# Substitutions in a minibinder against a DUF1934 protein

The binder covered a surface of β-strands and connecting loops on a DUF1934 domain-containing protein from Bacillaceae, where aromatic and aliphatic side chains lay among charged ones. All structures and binding effects were predicted by computation, and none was measured.

Target sequence: MVDKKQVQVSFVISITEQNQRNTYKGKAFGELTTKGDLKYLRYIEKTDSGEVTNVWKIGSGHMTILRNGEVSVRQQLHIHTKTEGSYSTPYGTLNHYIETTRLKVMWGLQGEGRIEAAFTTILDEETKRLHEVLLEIKEGSHE

Starting 63-residue binder: MSEELKENIKRGRKMLKKAKKGNPNLQNVDGIADYFSYMGKKYNSEDAKELAKEIREFLESKQ

Structure prediction before any mutation:
């Protein structure tokens, strides 16, 4: 019923705002949990300035992204649907809308996977960011 | 509401001053700049808008 695997995650995340593109790459070790039709990917990004815990709840045509750090982020992605997200800061919560144009998930045999997402976060008319995400997941641990 | 924003601006400026002196965890701090930018527009607060700009400039310098 519940299946857990240790995995290696490679991520490439590009964010475009006002024609300026910034790309973030990295690798992490994490855990992939399968529960029914849902998969949960948990991994921790370690940086010189701290840690960010990532949880991806992955279903068919939808995902929830949770990032937990100095600012916490919750984003719901539904293909062809305008959804909501939030930034939770020490000073207050700021809501935004999300428009998802690409959401592609492919699972292999032994916890292998590939996730492609493209979505735009919209805070207001002047503040929009295109996110393009590639995650590659392979079975393995760093023990 | 206006009083809460004034207090948050004070807290935000202290955070920025502390960050400039050291290397605190800055992950997702863009969200803090977005907060002050949004609130500055909503309440016509020049102080909040300026703080948001200063935070973004600091983050760019850290690239």
């Amino acid at each position: 019923m519940v299946d857990k695997k240790q995995v290696q995650v490679s991520f490439v995340i590009s964010i475009t705002e006002q024609n300026q593109r910034n790309t973030y790459k990295g690798k992490a070790f994490g855990e992939l949990t399968t529960k029914g039709d849902l998969k949960y990917l948990r991994y921790i990004e370690k940086t010189d300035s701290g840690e960010v815990t990532n949880v991806w709840k992955i279903g068919s045509g939808h995902m929830t992204i949770l990032r937990n750090g100095e600012v916490s982020v919750r984003q719901q992605l539904h293909i062809h649907t305008k959804t909501e997200g939030s930034y939770s800061t020490p000073y207050g919560t700021l809501n935004h809308y999300i428009e998802t144009t690409r959401l592609k998930v492919m699972w292999g045999l032994q916890g292998e996977g590939r996730i492609e997402a493209a979505f735009t976060t919209i805070l207001d008319e002047e503040t929009k960011r295109l996110h393009e995400v590639l995650l590659e997941i392979k079975e393995g641990s760093h023990e | 509401m206006s009083e809460e924003l004034k207090e948050n601006i004070k807290r935000g400026r202290k955070m920025l001053k502390k960050a400039k002196k050291g290397n605190p965890n800055l992950q997702n701090v863009d969200g803090i700049a977005d907060y002050f930018s949004y609130m500055g527009k909503k309440y016509n607060s020049e102080d909040a808008k300026e703080l948001a700009k200063e935070i973004r400039e600091f983050l760019e310098s850290k690239q």

At the outset, binder Asn8, Arg11, Ile32, Tyr35 and Phe36 gathered around target Tyr91, while binder Asp34 and Lys41 formed salt bridges. Each variant was compared with the baseline, the best design up to that point.

## N8T and I32H

N8T with I32H was disfavored by the calculation. Binder Asn8 had hydrogen-bonded to the backbone of target Tyr91, and Ile32 had rested against target Val71, Thr89 and Tyr91. Polar histidine may have suited this patch poorly, but the variant could not be placed reliably.

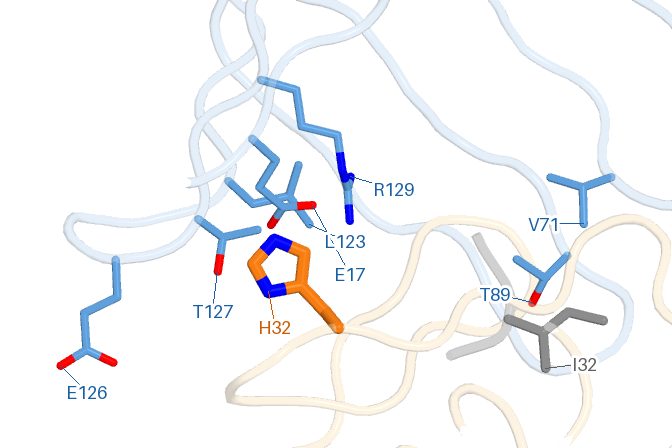
I32H is overlaid on the earlier pose near target Val71 and Thr89, with the old side chain gray, the new orange and target residues blue. The close-ups each come from a single predicted structure, whose polar contacts are dashed; the text goes by what most predictions agree on, which may be fewer bonds.

## G12M and Y38W

G12M and Y38W came out behind in the prediction. Binder Gly12 had grazed target Tyr91, and Tyr38 had lain against target Leu94. The added bulk may have been hard to accommodate, although no dependable structure emerged to show it.

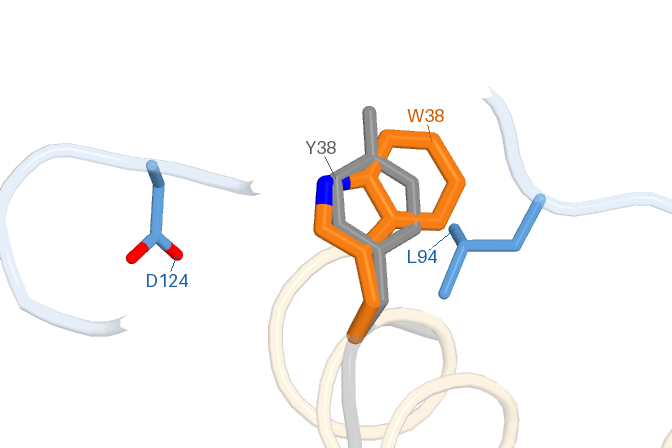
Y38W is shown with target Leu94 and Asp124.

## F36L and K41R

F36L with K41R was strongly favored by the calculation and became the baseline. In the binder's second helix, Leu36 gave up phenylalanine's contact with target Tyr91. Arg41 kept the salt bridges to target Asp124 and Glu126, adding packing against Glu126 and a hydrogen bond to Thr127, as suits a broad guanidinium group.

Elsewhere, binder Asn23, Asn25 and Gln27 gained contacts with target Asp48, Thr47 and Arg67, respectively, while binder Asp34 left target Leu123. The interface appeared to have resettled, and neither substitution could be credited alone.

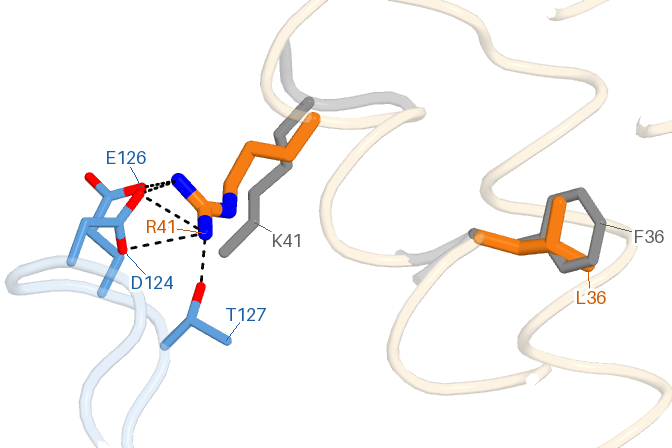
K41R and F36L are shown with target Asp124, Glu126 and Thr127, the old binder overlaid on the new pose.

## N25R and Q27T

N25R and Q27T were computed to be highly unfavorable. Binder Asn25, in a loop, had hydrogen-bonded to target Glu45 and Arg67, and binder Gln27 had contacted target Tyr24 and Arg67. The new arrangement was uncertain, but a long cation beside Arg67 may have disrupted this network.

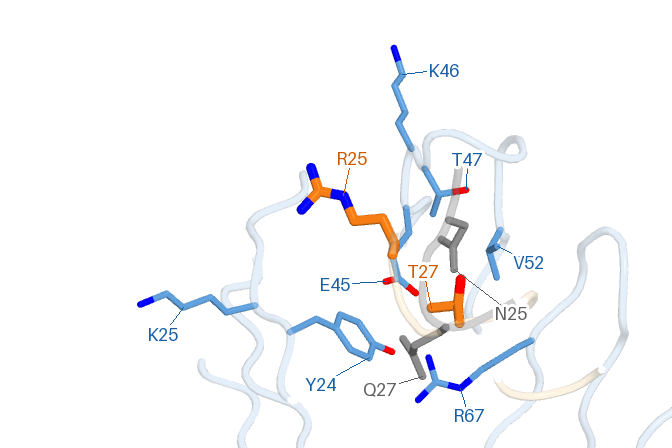
N25R and Q27T appear with target Tyr24, Glu45 and Arg67.

## N25T and I32S

The prediction put N25T with I32S far behind, without a reliable placement. Threonine lacks the amide with which binder Asn25 had bridged target Glu45 and Arg67, and serine offers little of the nonpolar surface that Ile32 had presented to target Val71 and Tyr91. Either loss could have mattered.

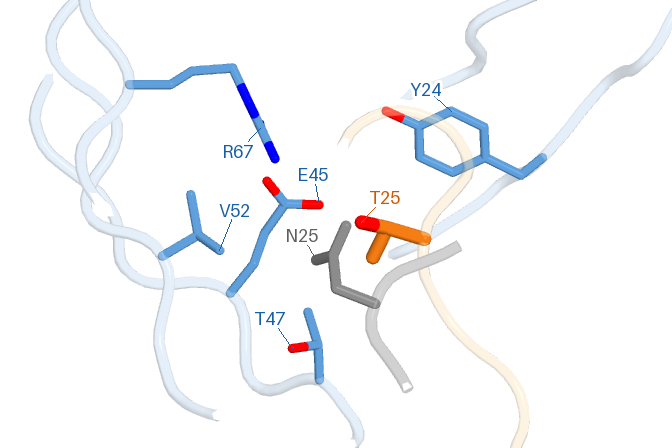
N25T is shown among target Glu45, Thr47, Val52 and Arg67.

## Q27R and R41K

Q27R with R41K was strongly disfavored by the calculation. Binder Arg27 reached target Ile13 but replaced a hydrogen bond to target Arg67 with a probably repulsive like-charge approach. Binder Lys41 retained the salt bridges and the bond to target Thr127, though not the packing against Glu126.

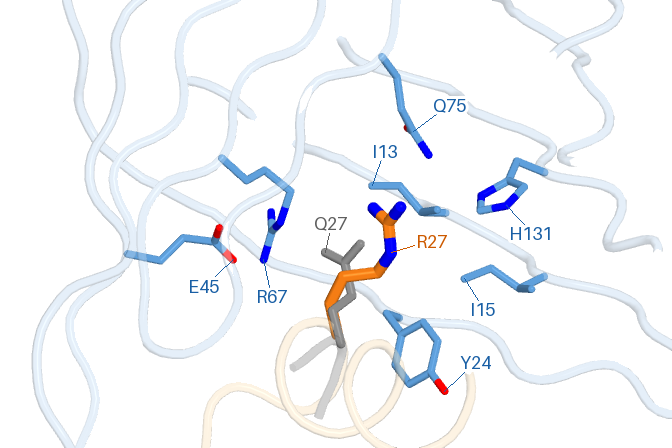
Q27R appears beside target Ile13, Tyr24 and Arg67.

## N8Q and N23K

N8Q and N23K came out about level in the prediction and were not retained. Binder Gln8 preserved asparagine's contacts with target Tyr91. Binder position 23 bonded to target Asp48 through its backbone, which may explain why lysine was tolerated.

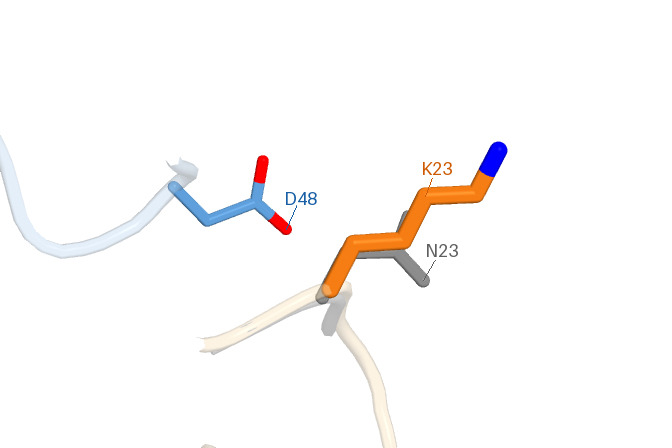
N23K is shown with target Asp48.

## R11S and D30I

R11S with D30I was computed to be markedly unfavorable. Binder Arg11 had hydrogen-bonded to the backbone of target Pro90, while Asp30 had bonded to target Tyr24 and paired with Arg129. No trustworthy complex resulted; serine probably lacked the reach, and isoleucine could supply neither polar interaction.

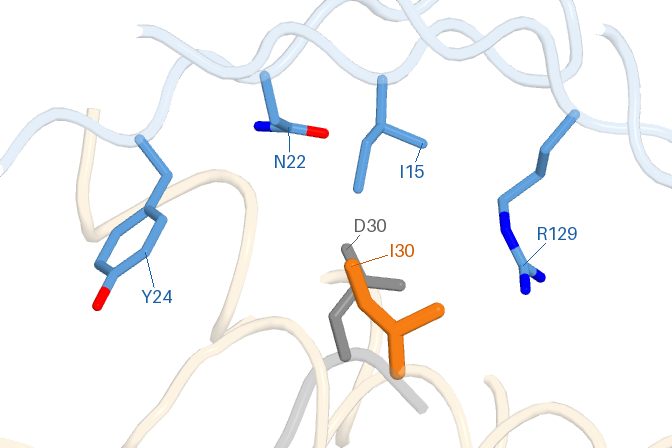
D30I appears with target Tyr24 and Arg129.

## N8G and D34S

N8G and D34S were computed to be roughly neutral, leaving the baseline unchanged. Binder Gly8 scarcely reached target Tyr91. Ser34 still touched target Arg129 but lost the salt bridge and the contacts with target Tyr87. Removing a negative charge near target Glu17 may have compensated.

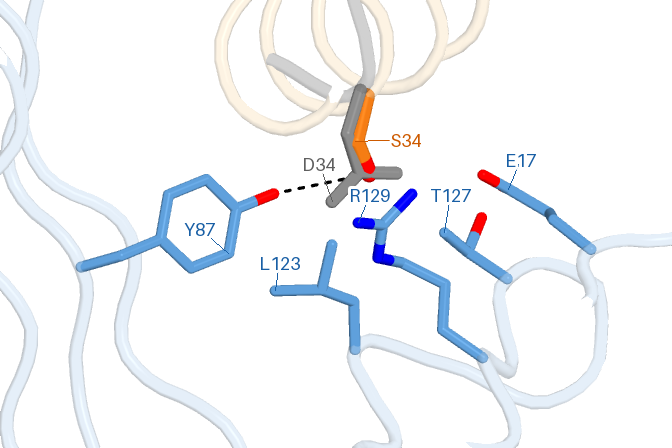
D34S is shown with target Glu17, Tyr87 and Arg129.

## N23S and M39Q

The calculation strongly disfavored N23S with M39Q. Binder Ser23 kept the backbone bond to target Asp48, and Gln39, like methionine, only brushed target Leu94, so local contacts did not explain the result. Farther away, binder Ile32 lost target Tyr91 and binder Asn25 lost target Thr47.

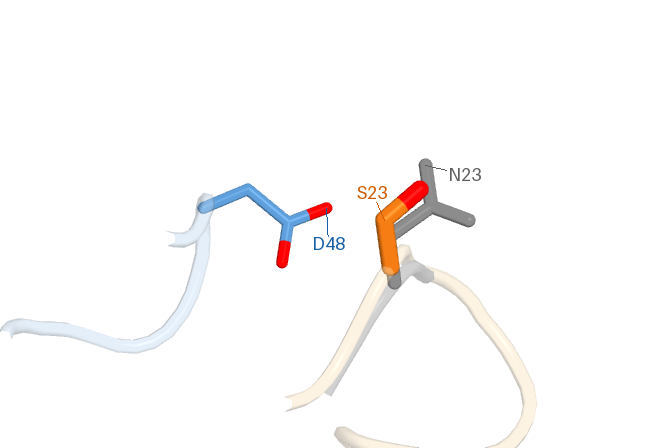
N23S appears beside target Asp48.

## D30E and E60T

D30E and E60T fell far behind in the prediction, and their pose was uncertain. Glutamate kept the charge of binder Asp30, but its extra length may have spoiled the fit to target Tyr24 and Arg129. Binder Glu60 had only skimmed target Gln20 and Asn22.

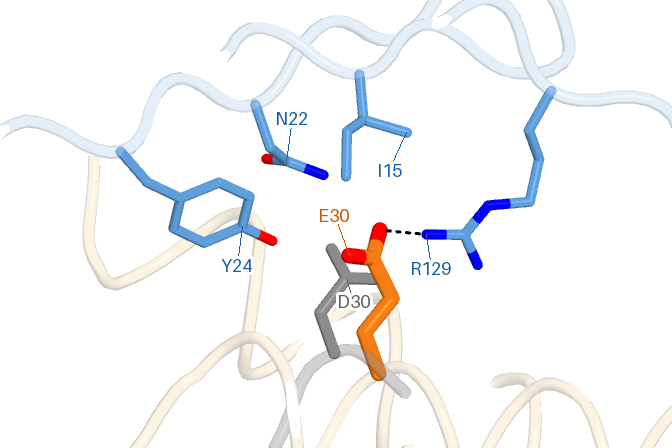
D30E is shown with target Tyr24 and Arg129.

## R11I and R41W

R11I with R41W was computed to be very unfavorable. Binder Ile11 still touched target Tyr91 but could not hydrogen-bond to Pro90. Trp41 made no lasting contact where arginine had engaged target Asp124, Glu126 and Thr127, consistent with that acidic patch preferring a cation.

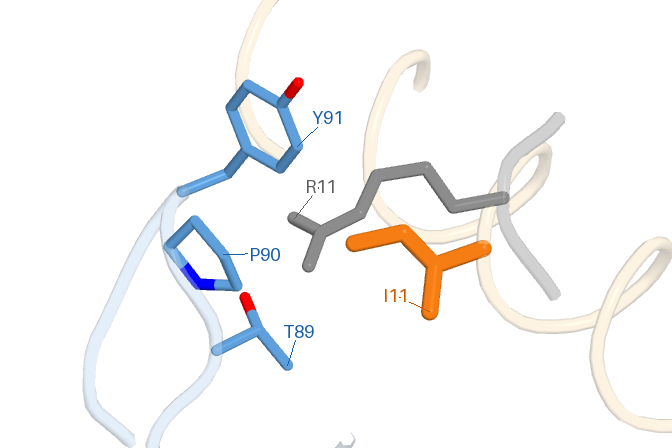
R11I appears near target Pro90 and Tyr91, the old binder overlaid on the new pose.

## Q27E and R56L

Q27E and R56L were heavily disfavored by the calculation. Leucine removed the charge that had paired binder Arg56 with target Glu17. Binder Glu27 might have been expected to attract target Arg67, glutamine's former partner, but no credible pose supported this.

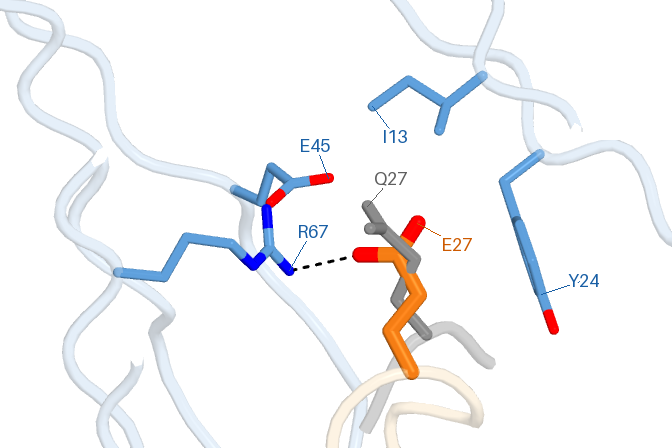
Q27E is shown with target Tyr24, Glu45 and Arg67.

## L26V and Q63E

L26V with Q63E came out far behind in the prediction. Binder Val26 still met target Tyr24, and the terminal Glu63 kept glutamine's contacts with target Asn22 and the Thr23 backbone. These largely preserved contacts did not account for the decline.

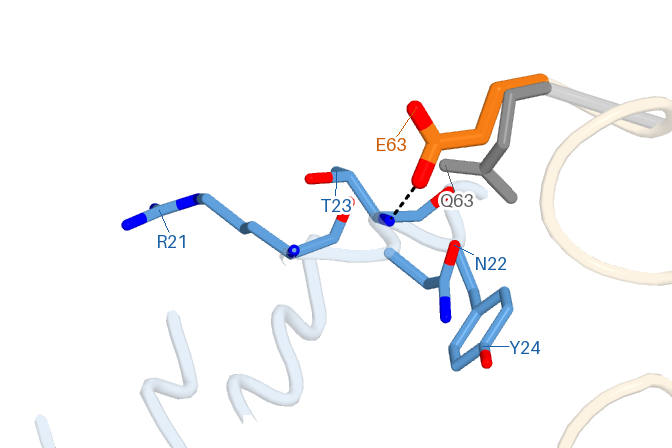
Q63E appears with target Asn22 and Thr23.

## P24K and L59F

The calculation found P24K with L59F highly unfavorable. Binder Pro24 had made only glancing contact with target Thr47 and Ser49, as had binder Leu59 with target Asn22 and Tyr24. Without a reliable structure, a loosened loop or a crowded third helix remained conjecture.

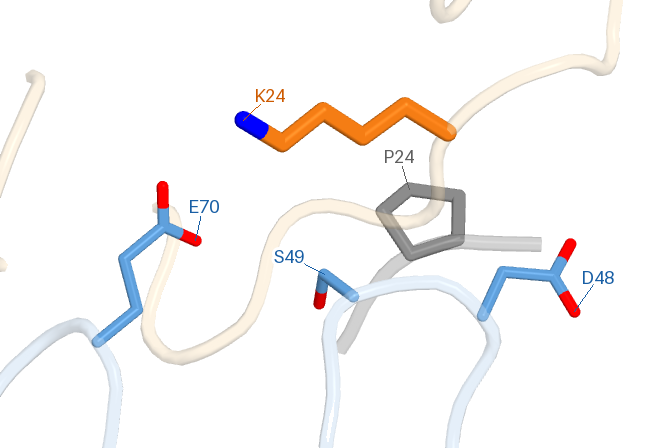
P24K is overlaid on the earlier pose near target Asp48 and Ser49.

## Q27S and E60R

Q27S and E60R were strongly disfavored by the calculation. Binder Ser27 stayed against target Tyr24 but lost Arg67, presumably for lack of length. Binder Arg60 remained peripheral, near target Gln20.

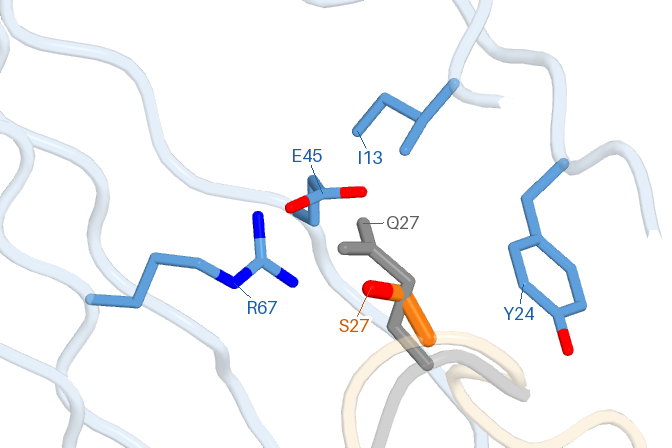
Q27S is shown with target Tyr24 and Arg67.

## N25Q and R41K

The prediction placed N25Q with R41K far behind and left the complex ill-defined. Glutamine may have carried the amide of binder position 25 too far to bridge target Glu45 and Arg67, although the return to lysine opposite target Glu126 could also have contributed.

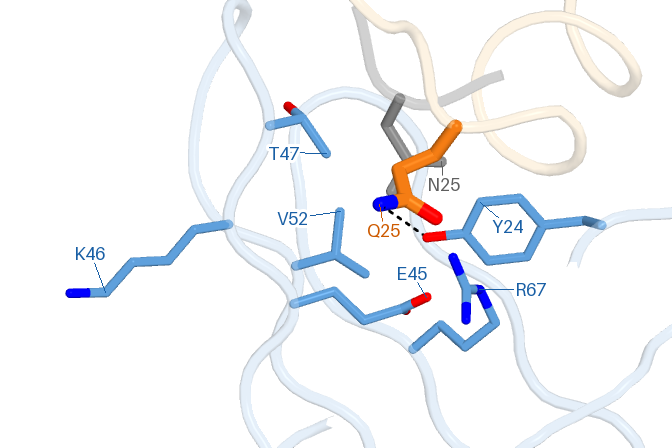
N25Q appears among target Glu45, Thr47 and Arg67.

## G31I and D34E

G31I with D34E came out ahead in the prediction and became the baseline. Binder Gly31 had hardly reached the target, whereas Ile31 lay against target Val71 and Tyr87, plausibly filling a gap. Glu34 kept the salt bridge to target Arg129, exchanged Tyr87 for Leu123 and no longer sat close to Glu17. Binder Gln27 lost its hydrogen bond to target Arg67. The substitutions' separate contributions were unresolved.

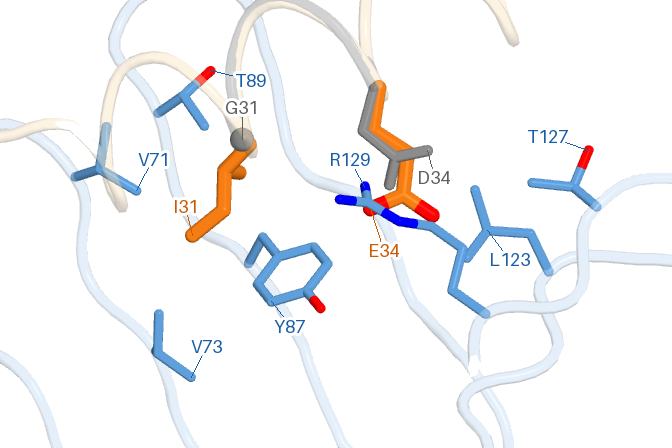
D34E and G31I are shown with target Val71, Tyr87, Leu123 and Arg129.

## The design carrying G31I, D34E, F36L and K41R

The best design overall carried these four substitutions and came out far ahead of the start, with a confidently predicted interface.

Final sequence: MSEELKENIKRGRKMLKKAKKGNPNLQNVDIIAEYLSYMGRKYNSEDAKELAKEIREFLESKQ

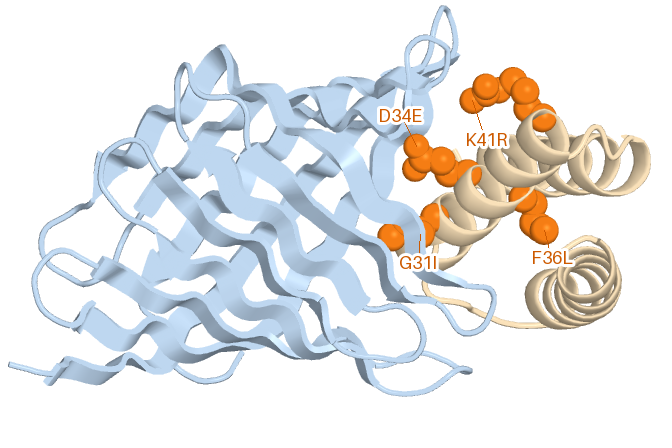
The final complex is shown with the target pale blue, the binder pale orange and the substituted side chains as orange spheres.

The predictions favored a second helix with a nonpolar center: binder Ile31, Ile32, Tyr35 and Tyr38 covering target Val71, Tyr87, Tyr91, Leu94 and Leu123. Around it they favored complementary charges, with binder Asp30 and Glu34 facing target Arg129, Arg41 facing target Asp124 and Glu126, and Arg56 facing target Glu17. Neutral amides at binder Asn25 and Gln27 suited the region around target Arg67, and binder Arg11 supplied a long donor to the target Pro90 backbone.

Binder positions 8 and 34 accepted some variety. Variants that replaced Asn25, Gln27 or Asp30, made position 32 polar, or removed arginine from positions 11, 41 or 56 were all disfavored, even where the change was conservative. Because substitutions came in pairs, these preferences remained inferences, but the predictions appeared to favor matching side-chain length as well as charge.